The target is a nitroreductase family protein from Peptoniphilus, possibly a single domain of it: MEINNFETLENYGVFDVFSSVRYAPSHKNFQPWRFVLKGSEVHAYMVKSDEDSRSLIDMGVILFYMEEMLKTMGIEKKWTIDLKDDGKYYYIGSFTL

The starting binder is an antibody Fv, with each chain numbered sequentially: VH: EVQLLESGGDLIQPGGSLRLSCAASGVTLSNKIMSWVRQAPGKGLEWVSIILAFGTTNYADSVKGRFTISRDNSKNTLYLQMHSLRAEDTAVYYCARKRGGIGMDVWGKGTTVTVSS VL: DIVMTQSPSFLSASVGDRVTITCRASQGIGSYLAWYQQKPGKAPKLLIQAASKLRSGVPSRFSGSGSGTEFTLTISSLQPEDFATYYCQQDDYLPFTFGQGTKVEIK

The predicted pose of the binder on its target:
């Protein structure tokens, strides 16, 4: 997982959700997820590999975990899924903090 | 201010059981990564166990099958249930908050477990 | 498991000395390396996160560097309160592993 703005995540009160994602289980511990914070928008990407079908399952699981964690913190947010081939990665979706 | 306070350390015979507690204040444990770390007398630090915000757990090989990490959200308390204790489990046990990509940024004072005949 | 090896294991130094402690990981861990200070009878204290970022309240004489497999903790001018044991820890892969520690004592 690549978190590139810890202070902003802390200011929104969601750092611990992203902190926990780093160690979440995945197929062969591949951890195919990458997250980028753009302003208040969280964007999710998937690393390309010959295990893409397994990585997609892992992406579904981690996005669900994040929604449920935010919910326990009183934050009701849902991912907007928008699957795209973004060259180096697959783009999966986003939500706004 | 985040504070962690361990308790439950004791002198116990090999094969015995103990449950360590870690009471937290200034933070809600239910959405945190929490860990146990131990230090044998005169030795270095050894990671023991972790519980993720999602509730998933993991253990060092030396304690797998014998130790169980858990938390009680209603009491804001982390536990380490220890069974089949051995002499090599003798250590000060620390409870710590882990932040991914940062480290263990809050530590308790530790509680001492001594396993001796 | 990722083995973390610290060098030296023991170091005798005077107040004002520049101190360098190294930590090597048995495989690449990016910058996911933490440094801790521990004084006798006390819990460890996190000094440096992400290989090089000082925690709030940590004196500027402490610095960290490195990535991949080789990491360094430097104290630019050793102070009396810096005599302690220092541990590195990789923060990349479970199980988390610590270096064996470097004890810094008064010469």
């Amino acid at each position: 997982m690549e978190i590139n703005n810890f202070e902003t995540l802390e200011n929104y009160g969601v750092f611990d959700v992203f902190s926990s994602v780093r160690y979440a289980p995945s197929h062969k511990n591949f951890q195919p997820w990458r997250f980028v914070l753009k302003g208040s928008e969280v964007h999710a990407y998937m690393v390309k590999s010959d295990e893409d079908s397994r990585s997609l399952i892992d992406m579904g699981v981690i996005l669900f975990y994040m929604e449920e964690m935010l919910k326990t913190m009183g934050i009701e947010k849902k991912w907007t899924i928008d699957l795209k081939d973004d060259g180096k990665y697959y783009y999966i979706g986003s939500f706004t903090l | 201010e985040v504070q962690l306070l361990e308790s439950g350390g004791d002198l116990i015979q090999p094969g015995g059981s103990l449950r360590l507690s870690c009471a937290a204040s200034g933070v809600t444990l239910s959405n945190k990564i929490m860990s146990w770390v131990r230090q044998a007398p005169g030795k270095g630090l050894e990671w023991v166990s972790i519980i993720l915000a999602f509730g998933t757990t993991n253990y060092a090989d030396s304690v797998k099958g014998r130790f169980t990490i858990s938390r009680d959200n209603s009491k804001n308390t982390l536990y380490l249930q220890m069974h089949s204790l051995r002499a090599e489990d003798t250590a000060v046990y620390y409870c710590a908050r882990k932040r991914g990509g940062i480290g263990m940024d809050v530590w308790g004072k530790g509680t001492t477990v001594t396993v001796s005949s | 498991d990722i083995v973390m090896t610290q060098s030296p294991s023991f170091l005798s130094a005077s107040v004002g000395d520049r101190v360098t402690i190294t930590c090597r990981a048995s495989q690449g861990i990016g910058s996911y390396l933490a440094w801790y200070q521990q004084k006798p009878g006390k819990a460890p204290k996190l000094l440096i996160q992400a290989a090089s970022k000082l925690r709030s309240g940590v004196p500027s004489r402490f610095s960290g560097s490195g990535s991949g497999t080789e990491f360094t903790l430097t104290i630019s001018s050793l102070q009396p309160e810096d005599f302690a044991t220092y541990y590195c820890q990789q923060d990349d892969y479970l199980p988390f592993t610590f270096g064996q520690g470097t004890k810094v004592e008064i010469k």

The site is largely helical. Target S19, S20, R22 and Y23 lie in the middle, with F6, E10, F15 and D16 on one side and V21, I62, Y65 and M69 on the other. Every structure and outcome we discuss is computed, and none is measured.

We begin with heavy I33->L and F54->I. I33 touches target S19, S20 and Y23, while F54 lies against target S20, V21, A24, I62, Y65 and M69. Together the substitutions are computed to be about neutral, so the start remains our working design. L33 keeps the same partners, but I54 reaches only Y65. New contacts elsewhere, including heavy I102 against target F6, may compensate.

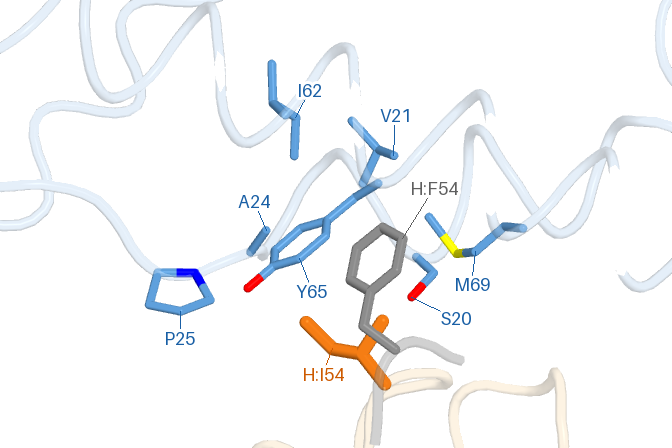
Heavy F54->I near target S20, I62, Y65 and M69, with the old side chain gray, the new one orange and target residues blue. The close-ups each come from a single predicted structure, whose polar contacts are dashed; the description keeps to bonds found in a majority of the models.

The next variant pairs heavy F54->L, at that same mostly hydrophobic patch, with light D91->V, whose aspartate hydrogen-bonds to target Y23. This is expected to hurt. The complex cannot be placed reliably, so we have no new contacts to read, though valine could not supply a side-chain hydrogen bond.

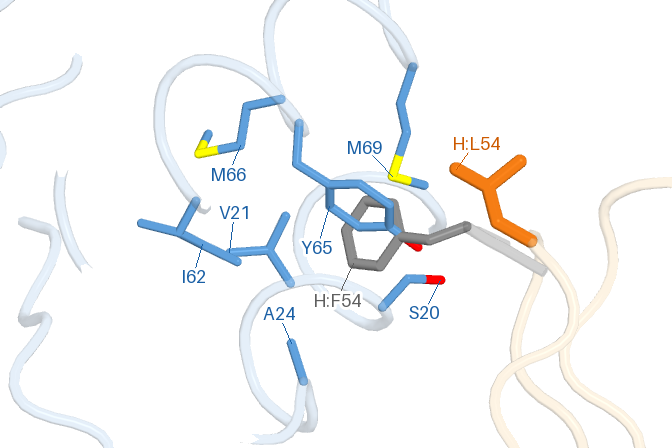
Heavy F54->L beside target V21, I62, Y65 and M69.

Now take heavy G100->N with light F96->L. The glycine backbone hydrogen-bonds to target S19, and the phenylalanine rests against target Y23. The pair is computed to be unfavorable. Again the binding geometry is uncertain, and we cannot assign the loss to either substitution.

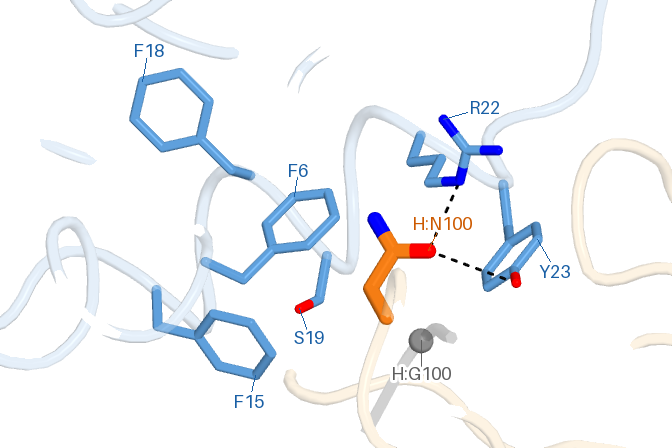
Heavy G100->N among target F15, S19, R22 and Y23.

Heavy K98->F and I102->F both alter CDR-H3. K98 touches and hydrogen-bonds to target Y23, and I102 contacts target F15. The result is computed to be strongly favorable, and it becomes the working design. F98 lies against Y23, and F102 reaches target F6 as well as F15. Light L94 gains contact with Y23, while light D91 loses a hydrogen bond to it. Rings probably suit this aromatic surface well enough to outweigh the lost polar bonds, although we cannot divide the credit.

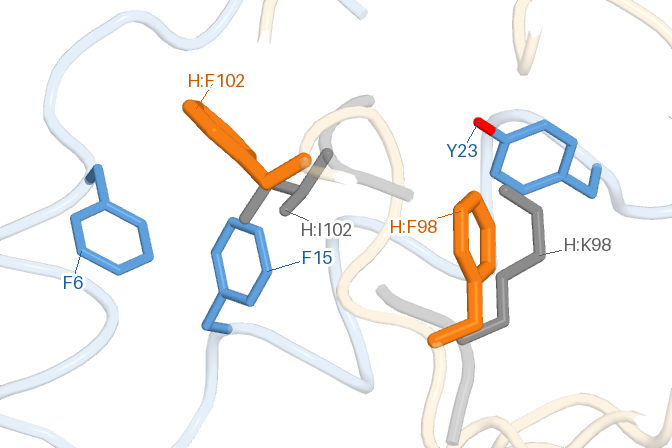
Heavy K98->F and I102->F with target F6, F15 and Y23.

Between those positions, heavy G100 now only grazes target F15, S19 and Y23. Here we make heavy G100->F alone, and it is expected to hurt badly. The ring finds target F6, S19, R22 and Y23, but the antibody shifts, and heavy N31, I33 and F54 each give up a contact. Apparently the loop cannot take this bulk without disturbing the fit.

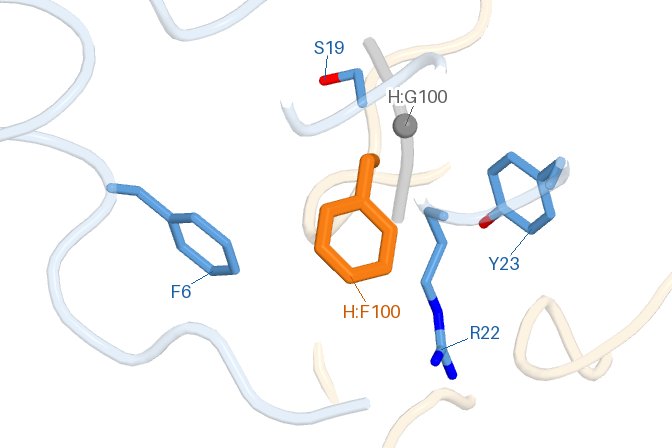
Heavy G100->F near target F6, S19, R22 and Y23.

Suppose heavy G100->F comes with light Y32->W, replacing a tyrosine that leans on target R22 and hydrogen-bonds to it. That combination is computed to be unfavorable. W32 meets target F6 instead of R22, and heavy F54 loses target S20 and V21. The drop is milder than with F100 alone, perhaps because F100 now makes a backbone hydrogen bond to target S19.

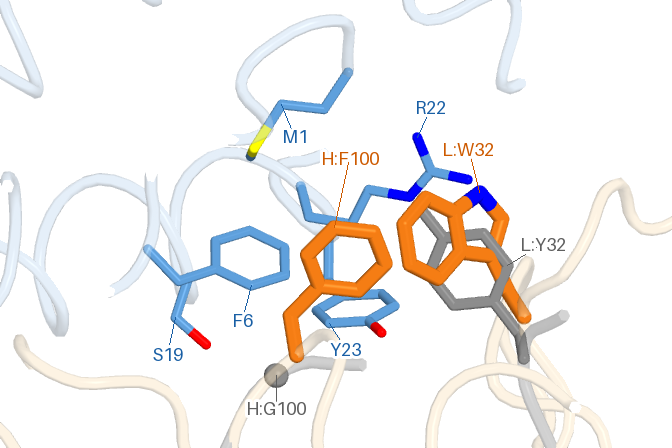
Heavy G100->F and light Y32->W with target F6, S19, R22 and Y23.

We turn to heavy F54->W. In the working design, F54 covers target V17, S20, V21, I62, Y65, M66 and M69. This single substitution is expected to help, and we carry it forward. Tryptophan keeps those partners except the methionines, and heavy L52 gains target S20 and A24. The broader ring may seat CDR-H2 better against the helices.

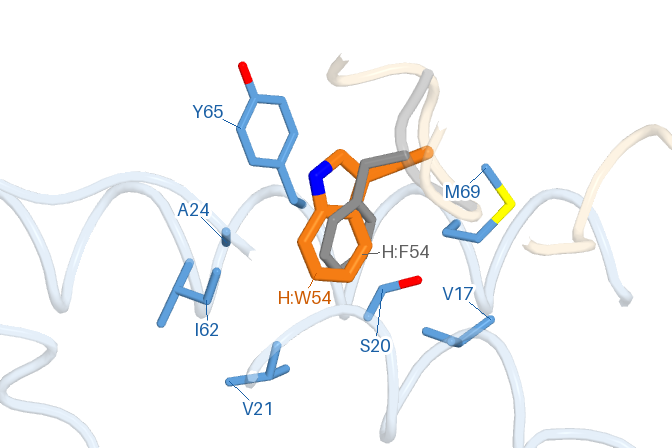
Heavy F54->W among target V17, S20, V21, I62 and Y65.

Heavy I33->V shortens a side chain touching target S19 and S20, and it comes with heavy G100->F at the lightly contacting glycine. The computed effect is strongly unfavorable. V33 keeps both serines and F100 meets target S19, R22 and Y23, but heavy A53 and W54 lose target V17. Given its earlier behavior, F100 is the likelier cause.

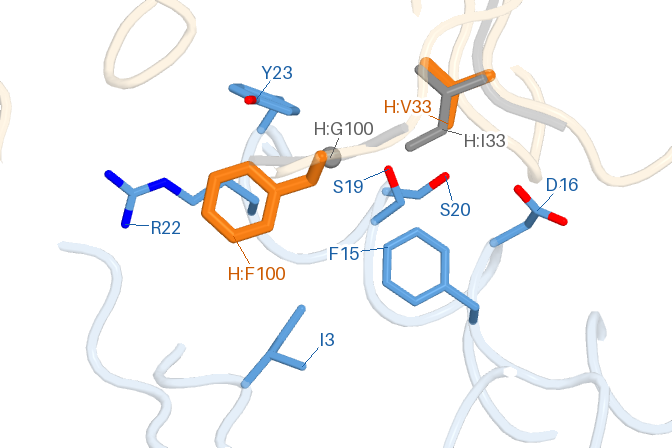
Heavy I33->V and G100->F near target S19, S20, R22 and Y23.

Another variant combines heavy G100->F with heavy T56->L, where threonine touches target P25. We expect this to hurt considerably. L56 still meets P25, but heavy R99 loses its salt bridge to target D16, and heavy G101 its backbone hydrogen bond to target Y23. Both flank the new ring, which suggests a distorted loop.

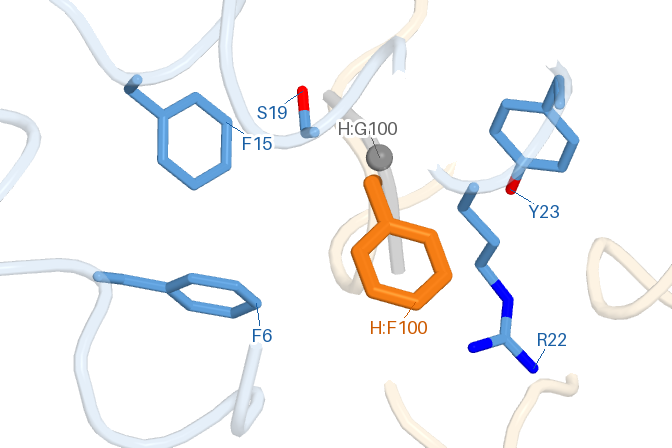
Heavy G100->F with target F6, F15, S19, R22 and Y23.

What about heavy G100->F by itself, now that W54 is present? The glycine still just brushes target F15, S19 and Y23. The substitution is computed to be very unfavorable. F100 contacts target I3, S19, R22 and Y23, while the hydrogen bonds from heavy G101 to Y23 and light Y32 to R22 disappear. The ring seems to gain its contacts at its neighbors' expense.

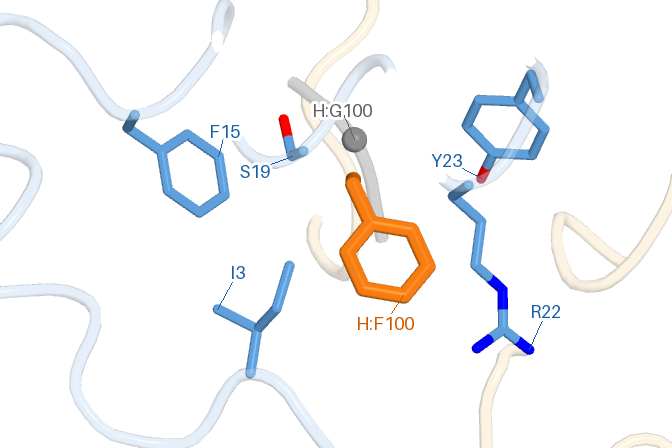
Heavy G100->F beside target I3, S19, R22 and Y23.

Next come heavy S30->D and L52->M. S30 scarcely reaches target M69, whereas L52 sits against target S20, Y23 and A24. A large unfavorable change is computed. D30 has no stable partner, and M52 retains only Y23. Branched leucine may fill this space better than methionine, though the added charge could also matter.

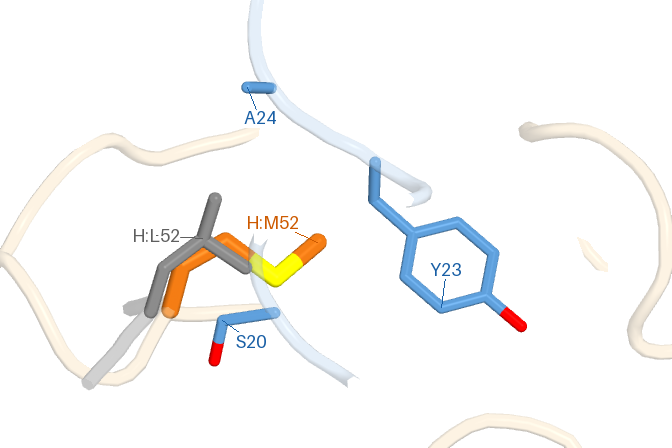
Heavy L52->M near target S20, Y23 and A24.

Consider heavy A53->E with W54->M. A53 touches target V17 and makes a backbone hydrogen bond to target S20, while W54 spans target V17, S20, V21, I62 and Y65. These are expected to hurt severely. E53 hydrogen-bonds to S20 and meets target M69, but M54 touches just Y65 and M69, and heavy L52 loses S20 and A24. Thinner coverage and a charge beside a hydrophobic patch are both plausible costs.

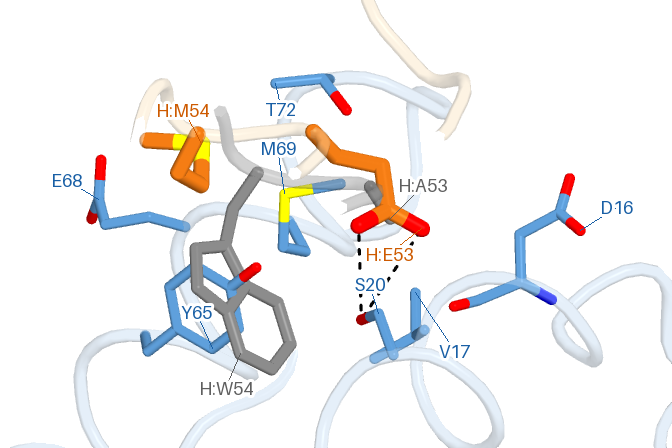
Heavy A53->E and W54->M with target V17, S20, Y65 and M69.

Heavy L52->T replaces the leucine against target S20, Y23 and A24, and light Y32->D replaces the tyrosine bonded to target R22. This variant is computed to be highly unfavorable. D32 forms a salt bridge with R22, but T52 keeps only Y23, and light D92 loses its backbone hydrogen bond to R22. The new charge pair probably cannot repay the lost packing.

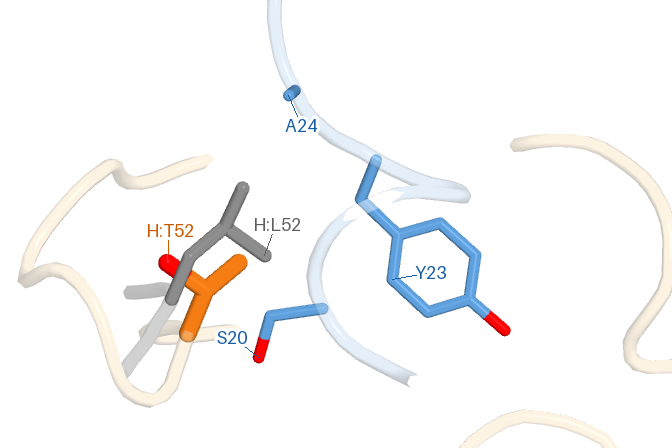
Heavy L52->T beside target S20, Y23 and A24.

Now we try heavy K32->Y and A53->P. K32 makes only glancing contact with target D16, and A53 has its contacts with target V17 and S20. The pair is computed to be favorable and joins the working design. Y32 lies against D16, as heavy R99 now does too. P53 gives up the backbone hydrogen bond but nestles against S20 and target M69. Closer packing or a stiffer loop might explain the gain, and neither substitution is tested alone.

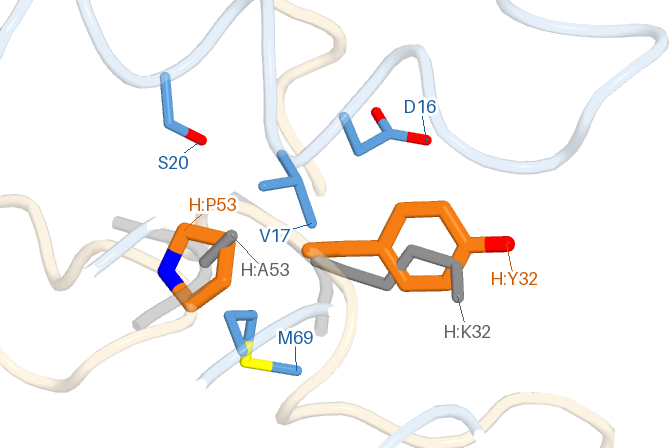
Heavy K32->Y and A53->P with target D16, V17, S20 and M69.

Heavy G100->Y and F102->Y put tyrosines at the glycine skimming target F15, S19 and Y23 and at the ring touching target I3, F6 and F15. Together they are expected to hurt greatly. Y102 hydrogen-bonds to target E10 but loses I3 and F6. Y100 makes broad contact, yet heavy G101 loses its bond to Y23, suggesting crowding again.

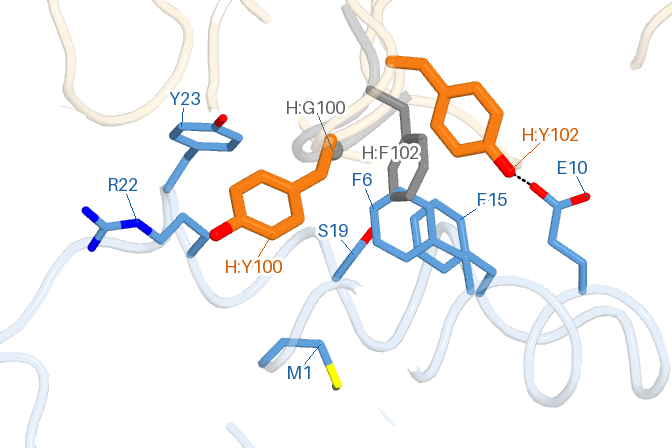
Heavy G100->Y and F102->Y among target F6, E10, F15, S19 and Y23.

The best design therefore carries heavy K32->Y, A53->P, F54->W, K98->F and I102->F. It is computed to be far more favorable than the start, with a confidently predicted interface: VH: EVQLLESGGDLIQPGGSLRLSCAASGVTLSNYIMSWVRQAPGKGLEWVSIILPWGTTNYADSVKGRFTISRDNSKNTLYLQMHSLRAEDTAVYYCARFRGGFGMDVWGKGTTVTVSS VL: DIVMTQSPSFLSASVGDRVTITCRASQGIGSYLAWYQQKPGKAPKLLIQAASKLRSGVPSRFSGSGSGTEFTLTISSLQPEDFATYYCQQDDYLPFTFGQGTKVEIK

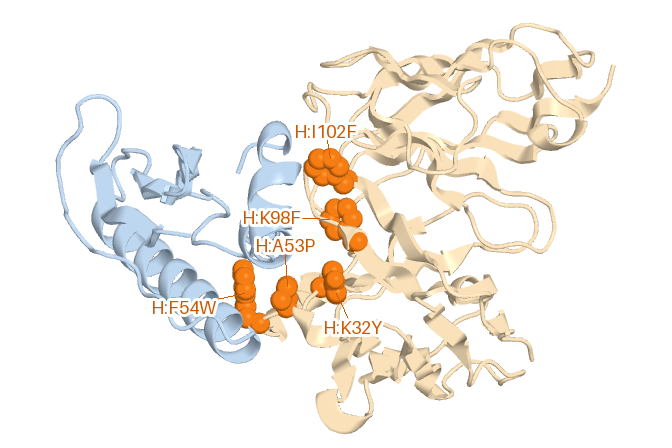
The final complex, with the target pale blue, the binder pale orange and side chains that differ from the start as orange spheres.

So what does this target want? The predictions favor aromatic side chains at heavy 98, against target Y23, and heavy 102, against target F6 and F15. They favor tryptophan at heavy 54 for the patch around target V21, I62 and Y65, with leucine at heavy 52 and, as a pair, tyrosine at heavy 32 and proline at heavy 53.

They also retain the polar anchors: heavy R99 to target E10 and D16, light Y32 and D92 to target R22, and the backbones of heavy G101 and light D91 to target Y23. They disfavor the variants that strip packing from heavy 52 or bring glutamate and methionine into heavy 53 and 54. Most consistently, they favor keeping glycine at heavy 100, where a ring adds contacts of its own but costs others across the interface.